Researcher: The target is the HTH araC/xylS-type domain of the transcriptional activator EutR from Salmonella typhimurium: SRAREYVLENMSEPLTVLDLCNQLHVSRRTLQNAFHAILGIGPNAWLKRIRLNAVRRELISPWSQSATVKDAAMQWGFWHLGQFATDYQQLFAEKPSLTLHQ

The starting minibinder is: MTRAERRRAQAEAAARFRRTVRRRVPRFRARSRRLAARGLVDLAEVERAIRLVRELVELQIEPEQVD

Predicted structure:
């Protein structure tokens, strides 16, 4: 639960693998090995999925301060909006603009 | 995708990830124990990494909360 609490407390900023390693006293090598062995992808790829979920939550929320897909994506560290939209659609099977306007 | 369809897809994905973690963690732990016996890894560090993987999987697949 400590890792979960850390991520939830810092969701407004992009998390990095280095942040996780430092906070939880795990080397990058050990973390990479665990993620690949258990999930089949690296920790950076998994953190990207968490950030995409955060963007989606913001787009759905009536309480969000983000007015556009661009604003929400950039808040969570997505600077290349074309690639973001592709990654978002791959994960959620809908475009982020549809999420915002539904 | 409707809200109900999204919730079902999330539940199915959650079940798949939980099964994967349940199956793969013991294999990784066993390999790690063998490496630790040879002084090649720190088993306490490995257990922290396993806990992190499990917690981050749960964070990713938890359904949205509505009060």
């Amino acid at each position: 639960s400590r890792a979960r609490e850390y991520v939830l407390e810092n969701m407004s900023e992009p998390l990095t693998v280095l942040d996780l390693c430092n906070q939880l006293h795990v080397s990058r090598r050990t973390l990479q090995n665990a993620f690949h062995a258990i999930l089949g992808i690296g920790p950076n790829a998994w953190l990207k999925r968490i950030r995409l979920n955060a963007v989606r939550r913001e787009l759905i929320s009536p309480w969000s301060q983000s007015a556009t897909v661009k604003d929400a994506a950039m808040q969570w560290g997505f600077w290349h909006l074309g690639q973001f939209a592709t990654d978002y659609q791959q994960l959620f099977a809908e475009k982020p603009s549809l999420t915002l306007h539904q | 995708m409707t809200r109900a369809e999204r919730r079902r897809a999330q539940a199915e994905a959650a079940a798949r990830f939980r099964r994967t973690v349940r199956r793969r963690v013991p294999r990784f732990r066993a390999r790690s124990r063998r490496l630790a016996a040879r002084g090649l890894v720190d088993l306490a560090e490995v257990e922290r990494a396993i806990r992190l993987v499990r917690e981050l999987v749960e964070l990713q697949i938890e359904p949205e909360q509505v009060d």

Modeller: All structures and binding changes here come from computational prediction, with nothing measured in a lab.

Researcher: The first trial makes binder mutations L52I and E64Q. L52 packs against target L20, L24 and L31, while E64 grazes target I60. What happens?

Modeller: The variant ranks higher and becomes the reference, the design that further mutations build on. I52 leaves target L20 but adds A3, V26 and F35, and Q64 rests on target R57. Isoleucine's branching may suit this hydrophobic patch, though either mutation could be responsible.

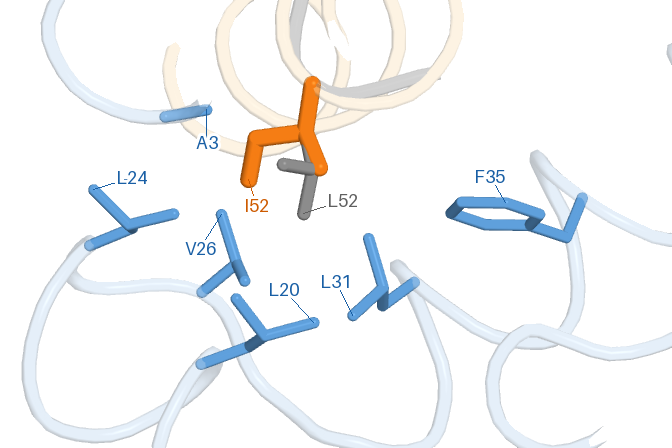
L52I beside target A3, L24, V26, L31 and F35, with the old side chain gray, the new one orange and target residues blue. Only one of the repeated predictions is pictured each time, with dashes for its possible hydrogen bonds; a bond that most other predictions lack is treated as absent in the text.

Researcher: What about R6A with E45R? Binder R6 lies near the like-charged target R56, and E45 hydrogen-bonds to target S27 and T30.

Modeller: The pair is predicted to be neutral, so the reference stays. A6 and R45 hardly reach the target, and those hydrogen bonds disappear. Relief of charge repulsion may offset their loss.

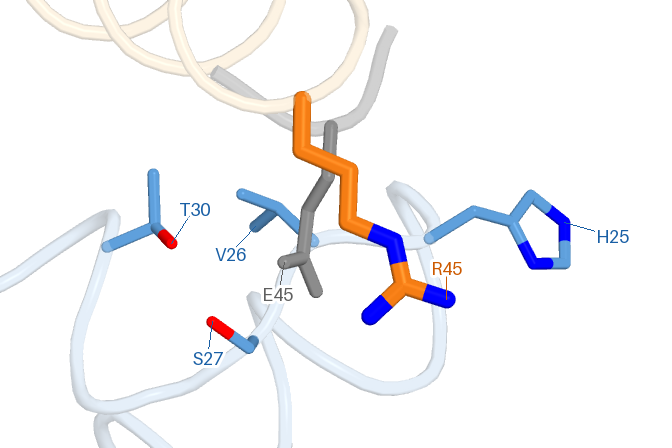
E45R near target V26, S27 and T30.

Researcher: Next come A49E and L56F in helix 2. A49 sits against target T30 and L31, and L56 against target V7 and I50.

Modeller: This is a far poorer predicted binder, with no reliable placement on the target. Larger side chains may crowd these sites, but their effects cannot be separated.

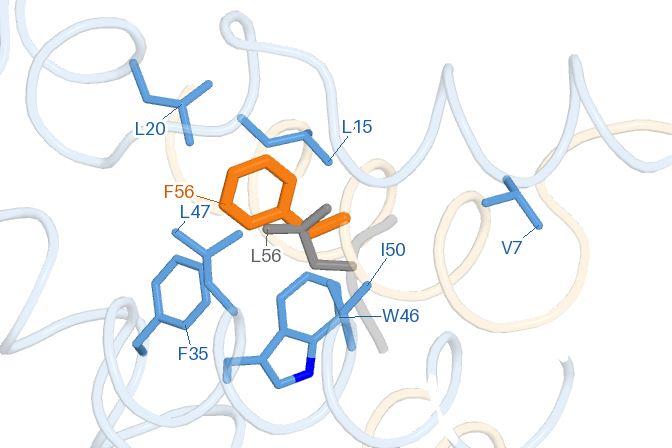
L56F among target V7, F35, W46 and I50.

Researcher: And V25P with E55L? V25 touches target I38, while E55 hydrogen-bonds to the backbone of target A3 and R4.

Modeller: It ranks far lower, and no convincing complex emerges. Proline could disrupt helix 1, and leucine's side chain cannot supply glutamate's hydrogen bonds.

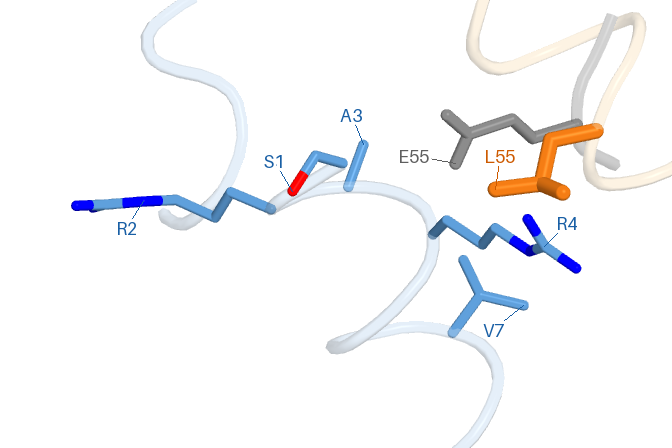
E55L beside target S1, A3 and R4.

Researcher: How do R24Y and L56Y fare? R24 contacts target I38 and bonds to its backbone. L56, besides its packing, has a backbone hydrogen bond to target W46.

Modeller: They are predicted to be strongly deleterious. The binding geometry is too uncertain to read contacts from, though crowding by the rings is one possibility.

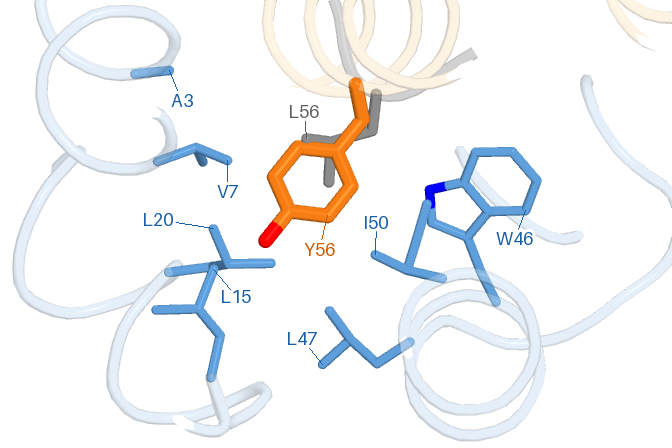
L56Y amid target V7, L20, W46 and I50.

Researcher: Suppose L56Y comes with Q60W instead. Q60 lies against target W46 and R49, hydrogen-bonding to N53 and the I50 backbone.

Modeller: That is inferior to the reference by the score. Y56 adds target L20, F35 and L47, and W60 reaches target L91 but loses the bond to I50. Extra contact apparently fails to repay altered fit or polar bonding. Still, Y56 can be accommodated here, so it may not explain the previous collapse alone.

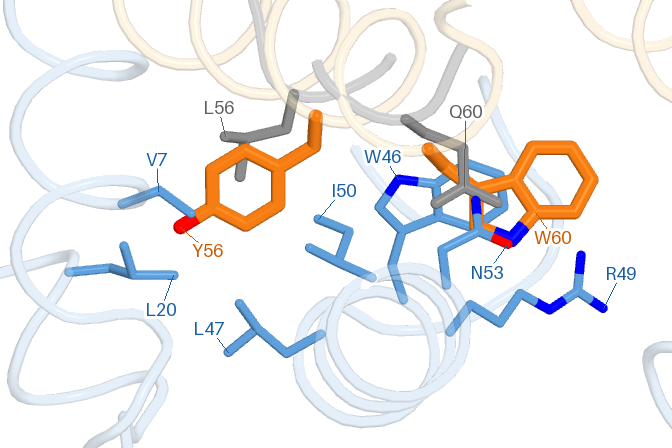
L56Y and Q60W with target V7, W46, R49, I50 and N53.

Researcher: What of V53Y and E62T? V53 nestles among target A34, F35, I38 and L39, and E62 forms a salt bridge with target R4.

Modeller: The design ranks far lower. Y53 loses target A34, and T62 makes no lasting contact. Tyrosine probably fits the valine site poorly, and the missing salt bridge may add to the cost.

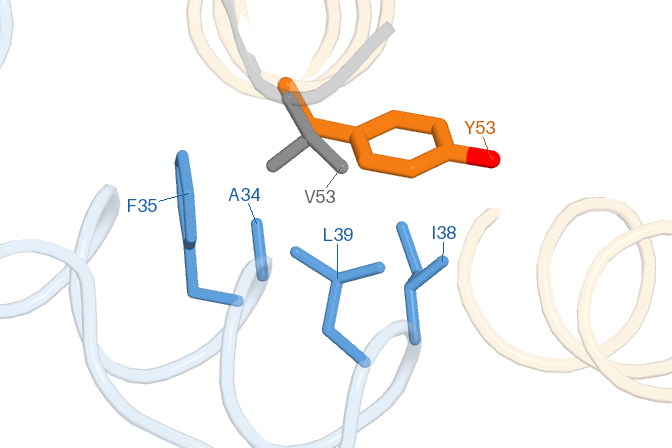
V53Y against target A34, F35, I38 and L39.

Researcher: Another trial changes that salt-bridging residue with E62Q, alongside V21W. V21 touches target I38.

Modeller: The ranking is essentially unchanged, and neither is kept. W21 still meets target I38, while Q62 only brushes target R4. The bridge thus looks dispensable, which points toward V53Y as the main problem before.

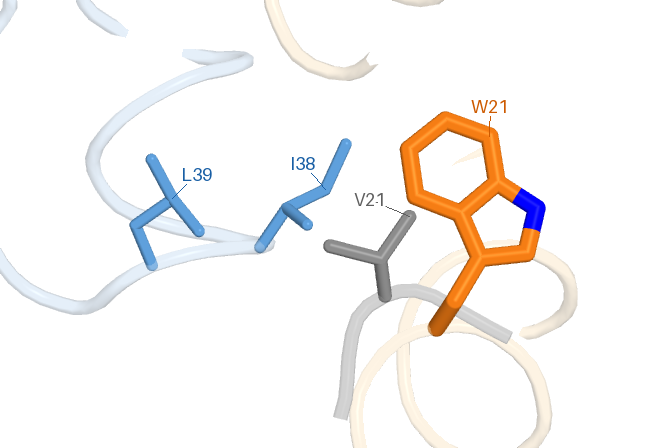
V21W next to target I38 and L39.

Researcher: What about E45L and A49T? E45 bonds to target S27 and T30, and A49 sits a helical turn away on target T30 and L31.

Modeller: The result is a poorer predicted binder. L45 retains some packing but no hydrogen bonds. T49 keeps alanine's partners, yet binder I52 loses target L31 and F35. Lost polar bonds, or threonine displacing the helix, could explain it.

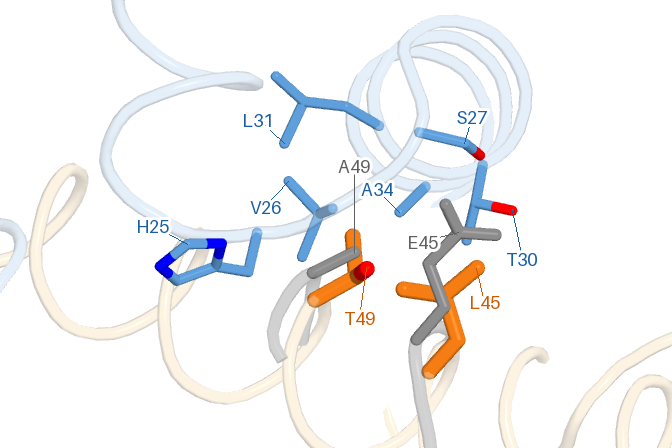
E45L and A49T near target V26, S27, T30 and L31.

Researcher: And F17E with the reversion I52L? F17 leans on target W46, and I52 spans target A3, L24, V26, L31 and F35.

Modeller: Together they are predicted to be deleterious. E17 keeps target W46 and gains a salt bridge to R49, but L52 holds only target L24 and L31, and binder A49 loses its packing. Taken with the first trial, this suggests isoleucine fits better.

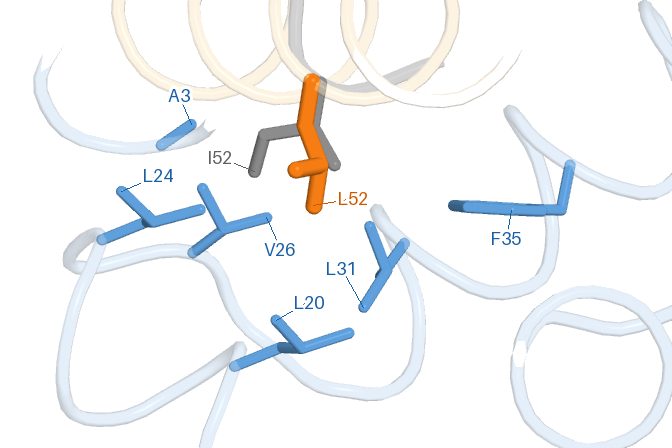
I52L among target A3, L24, V26, L31 and F35.

Researcher: How about E45D and Q60E? E45 hydrogen-bonds to target S27 and T30, and Q60 to target I50 and N53.

Modeller: This variant is superior by the score and becomes the reference. The shorter D45 preserves the same hydrogen bonds. E60 keeps a bond to target N53 and adds a salt bridge with R49. That charge pairing is a plausible cause, although neither mutation is tried alone.

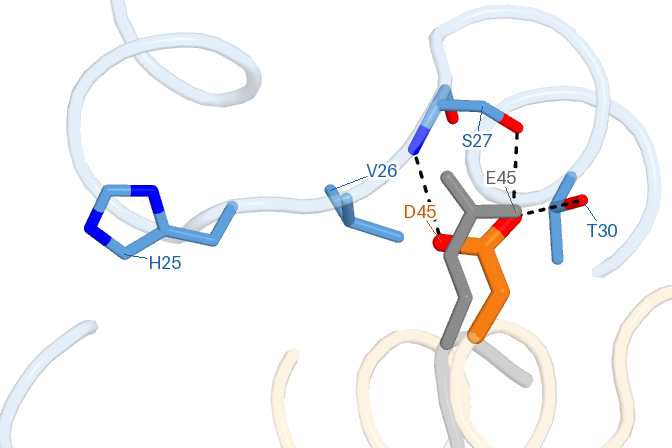
E45D beside target V26, S27 and T30.

Researcher: What happens with A49P and L56I? A49 rests on target T30 and L31, while L56 now touches target A3 and V7 and keeps its backbone bond to W46.

Modeller: The design ranks far lower and cannot be placed on the target with confidence. Proline may distort helix 2, and isoleucine's branch near the backbone may suit position 56 poorly. Either could be the cause.

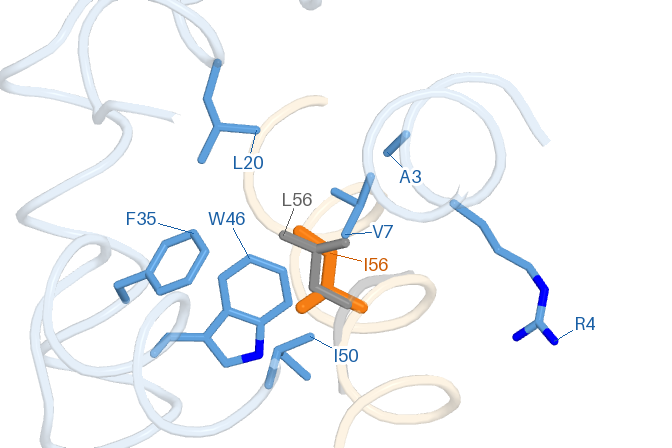
L56I among target A3, V7, F35, W46 and I50.

Researcher: In helix 1, what do T20V and R24W do? T20 skims target I38, and R24 bonds to that residue's backbone.

Modeller: They rank about level with the reference, which stays. V20 picks up target L39, and W24 lies on target I38 without the hydrogen bond. Hydrophobic contact may compensate for it.

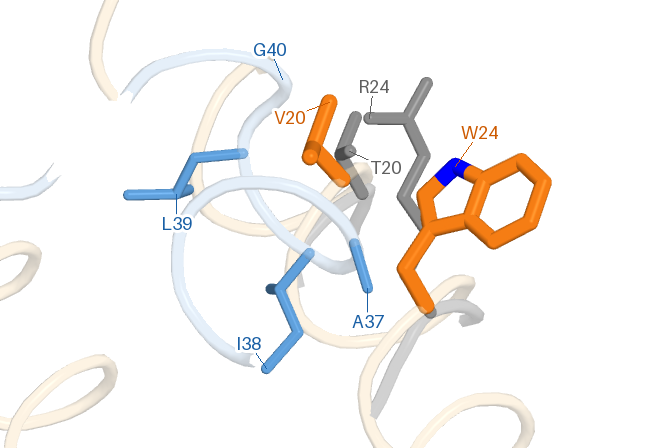
T20V and R24W by target I38 and L39.

Researcher: Then R31E and V57E? R31 has no persistent target contact, while V57 touches target L39 and W46.

Modeller: They are predicted to be neutral and are not carried forward. E57 keeps both partners, perhaps packing through its methylene groups while its charge stays exposed.

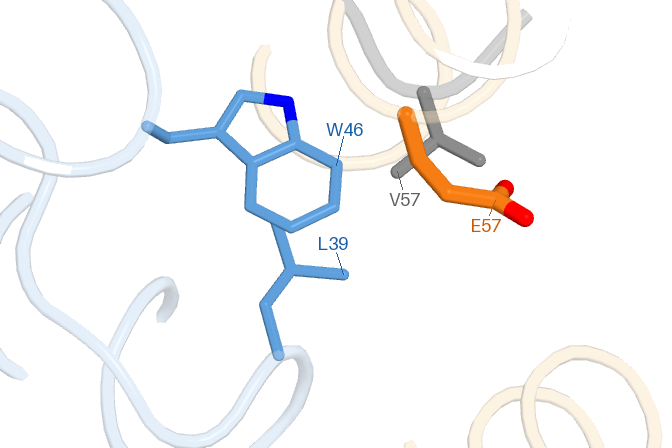
V57E alongside target L39 and W46.

Researcher: F17E returns with P63F. F17 rests on target W46, and P63, late in helix 2, has no stable partner.

Modeller: This is a better predicted binder and the new reference. F63 settles against target L8, M11, I50, N53, A54 and R57. E17 merely grazes target L39, while binder E60 gains a hydrogen bond to target W46. The ring covering this patch probably drives the gain, and removing proline may help the helix, but a contribution from F17E cannot be excluded.

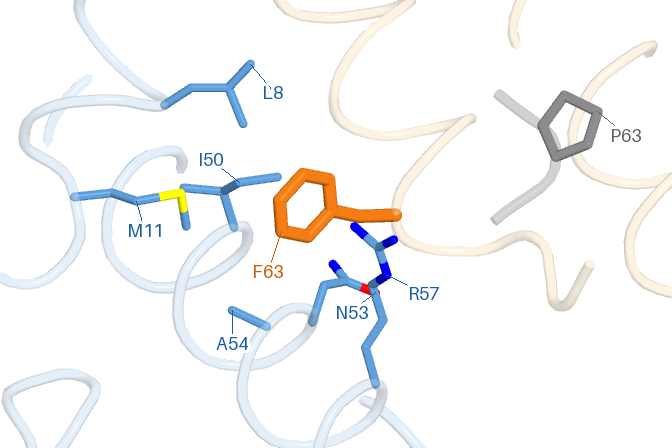
P63F against target L8, M11, I50, N53, A54 and R57, with the old binder overlaid on the new pose.

Researcher: What about V53R and E55H? V53 occupies the patch around target F35 and I38, and E55 bonds to the backbone of target A3 and R4.

Modeller: The variant is far inferior by the score, with no dependable bound arrangement. Burying a long, charged arginine is probably costly, and histidine may not reproduce glutamate's bonds.

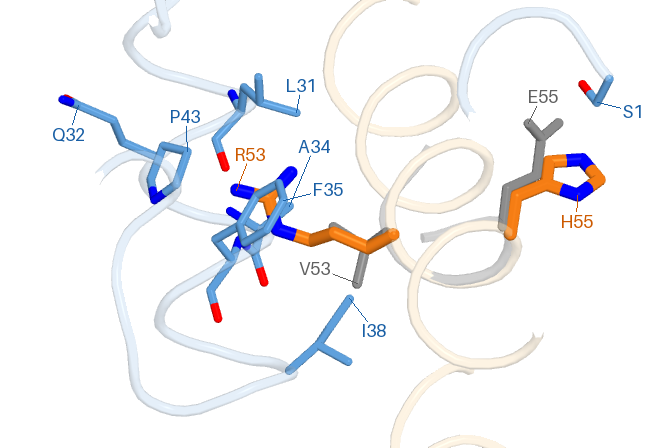
V53R and E55H near target S1, A34, F35 and I38, with the variant overlaid on the earlier design's pose.

Researcher: Which design is best overall?

Modeller: The one carrying F17E, E45D, L52I, Q60E, P63F and E64Q. It ranks far higher than the start and has a confidently predicted interface. Its sequence is: MTRAERRRAQAEAAARERRTVRRRVPRFRARSRRLAARGLVDLADVERAIRIVRELVELEIEFQQVD

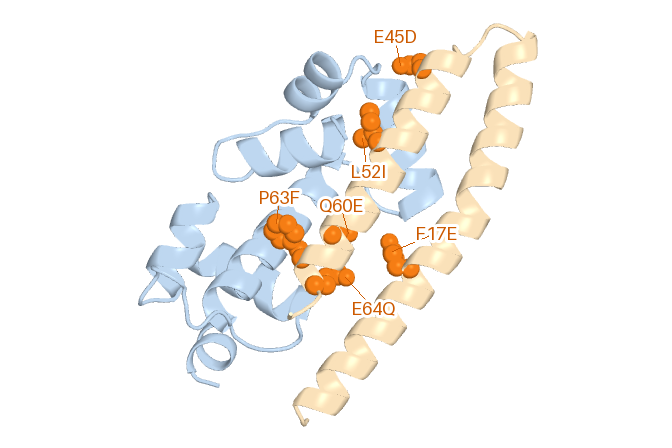
The whole final complex, with the target pale blue, the binder pale orange and side chains that differ from the start as orange spheres.

Researcher: What does this target want from a binder?

Modeller: The predictions favor an interface carried by helix 2, with a hydrophobic stripe of well-fitted side chains: a small alanine at 49 against target T30 and L31, isoleucine at 52 by target L24 and L31, valine at 53 by target F35 and I38, leucines at 56 and 59 on target V7, and an aromatic ring at 63 over target L8, M11 and I50.

Around that stripe they favor acidic residues: aspartate at 45 for target S27 and T30, glutamate at 55 for the backbone of target A3 and R4, and glutamate at 60 for target R49. Helix 1 covers target I38 through positions 21, 24, 25 and 28, and tolerates tryptophan at 21 or 24.

They disfavor bulky or charged residues at 49 and 53, replacing the binder's E55 or L56, and proline within the helices. Because the mutations come in pairs, each single-position preference remains an inference.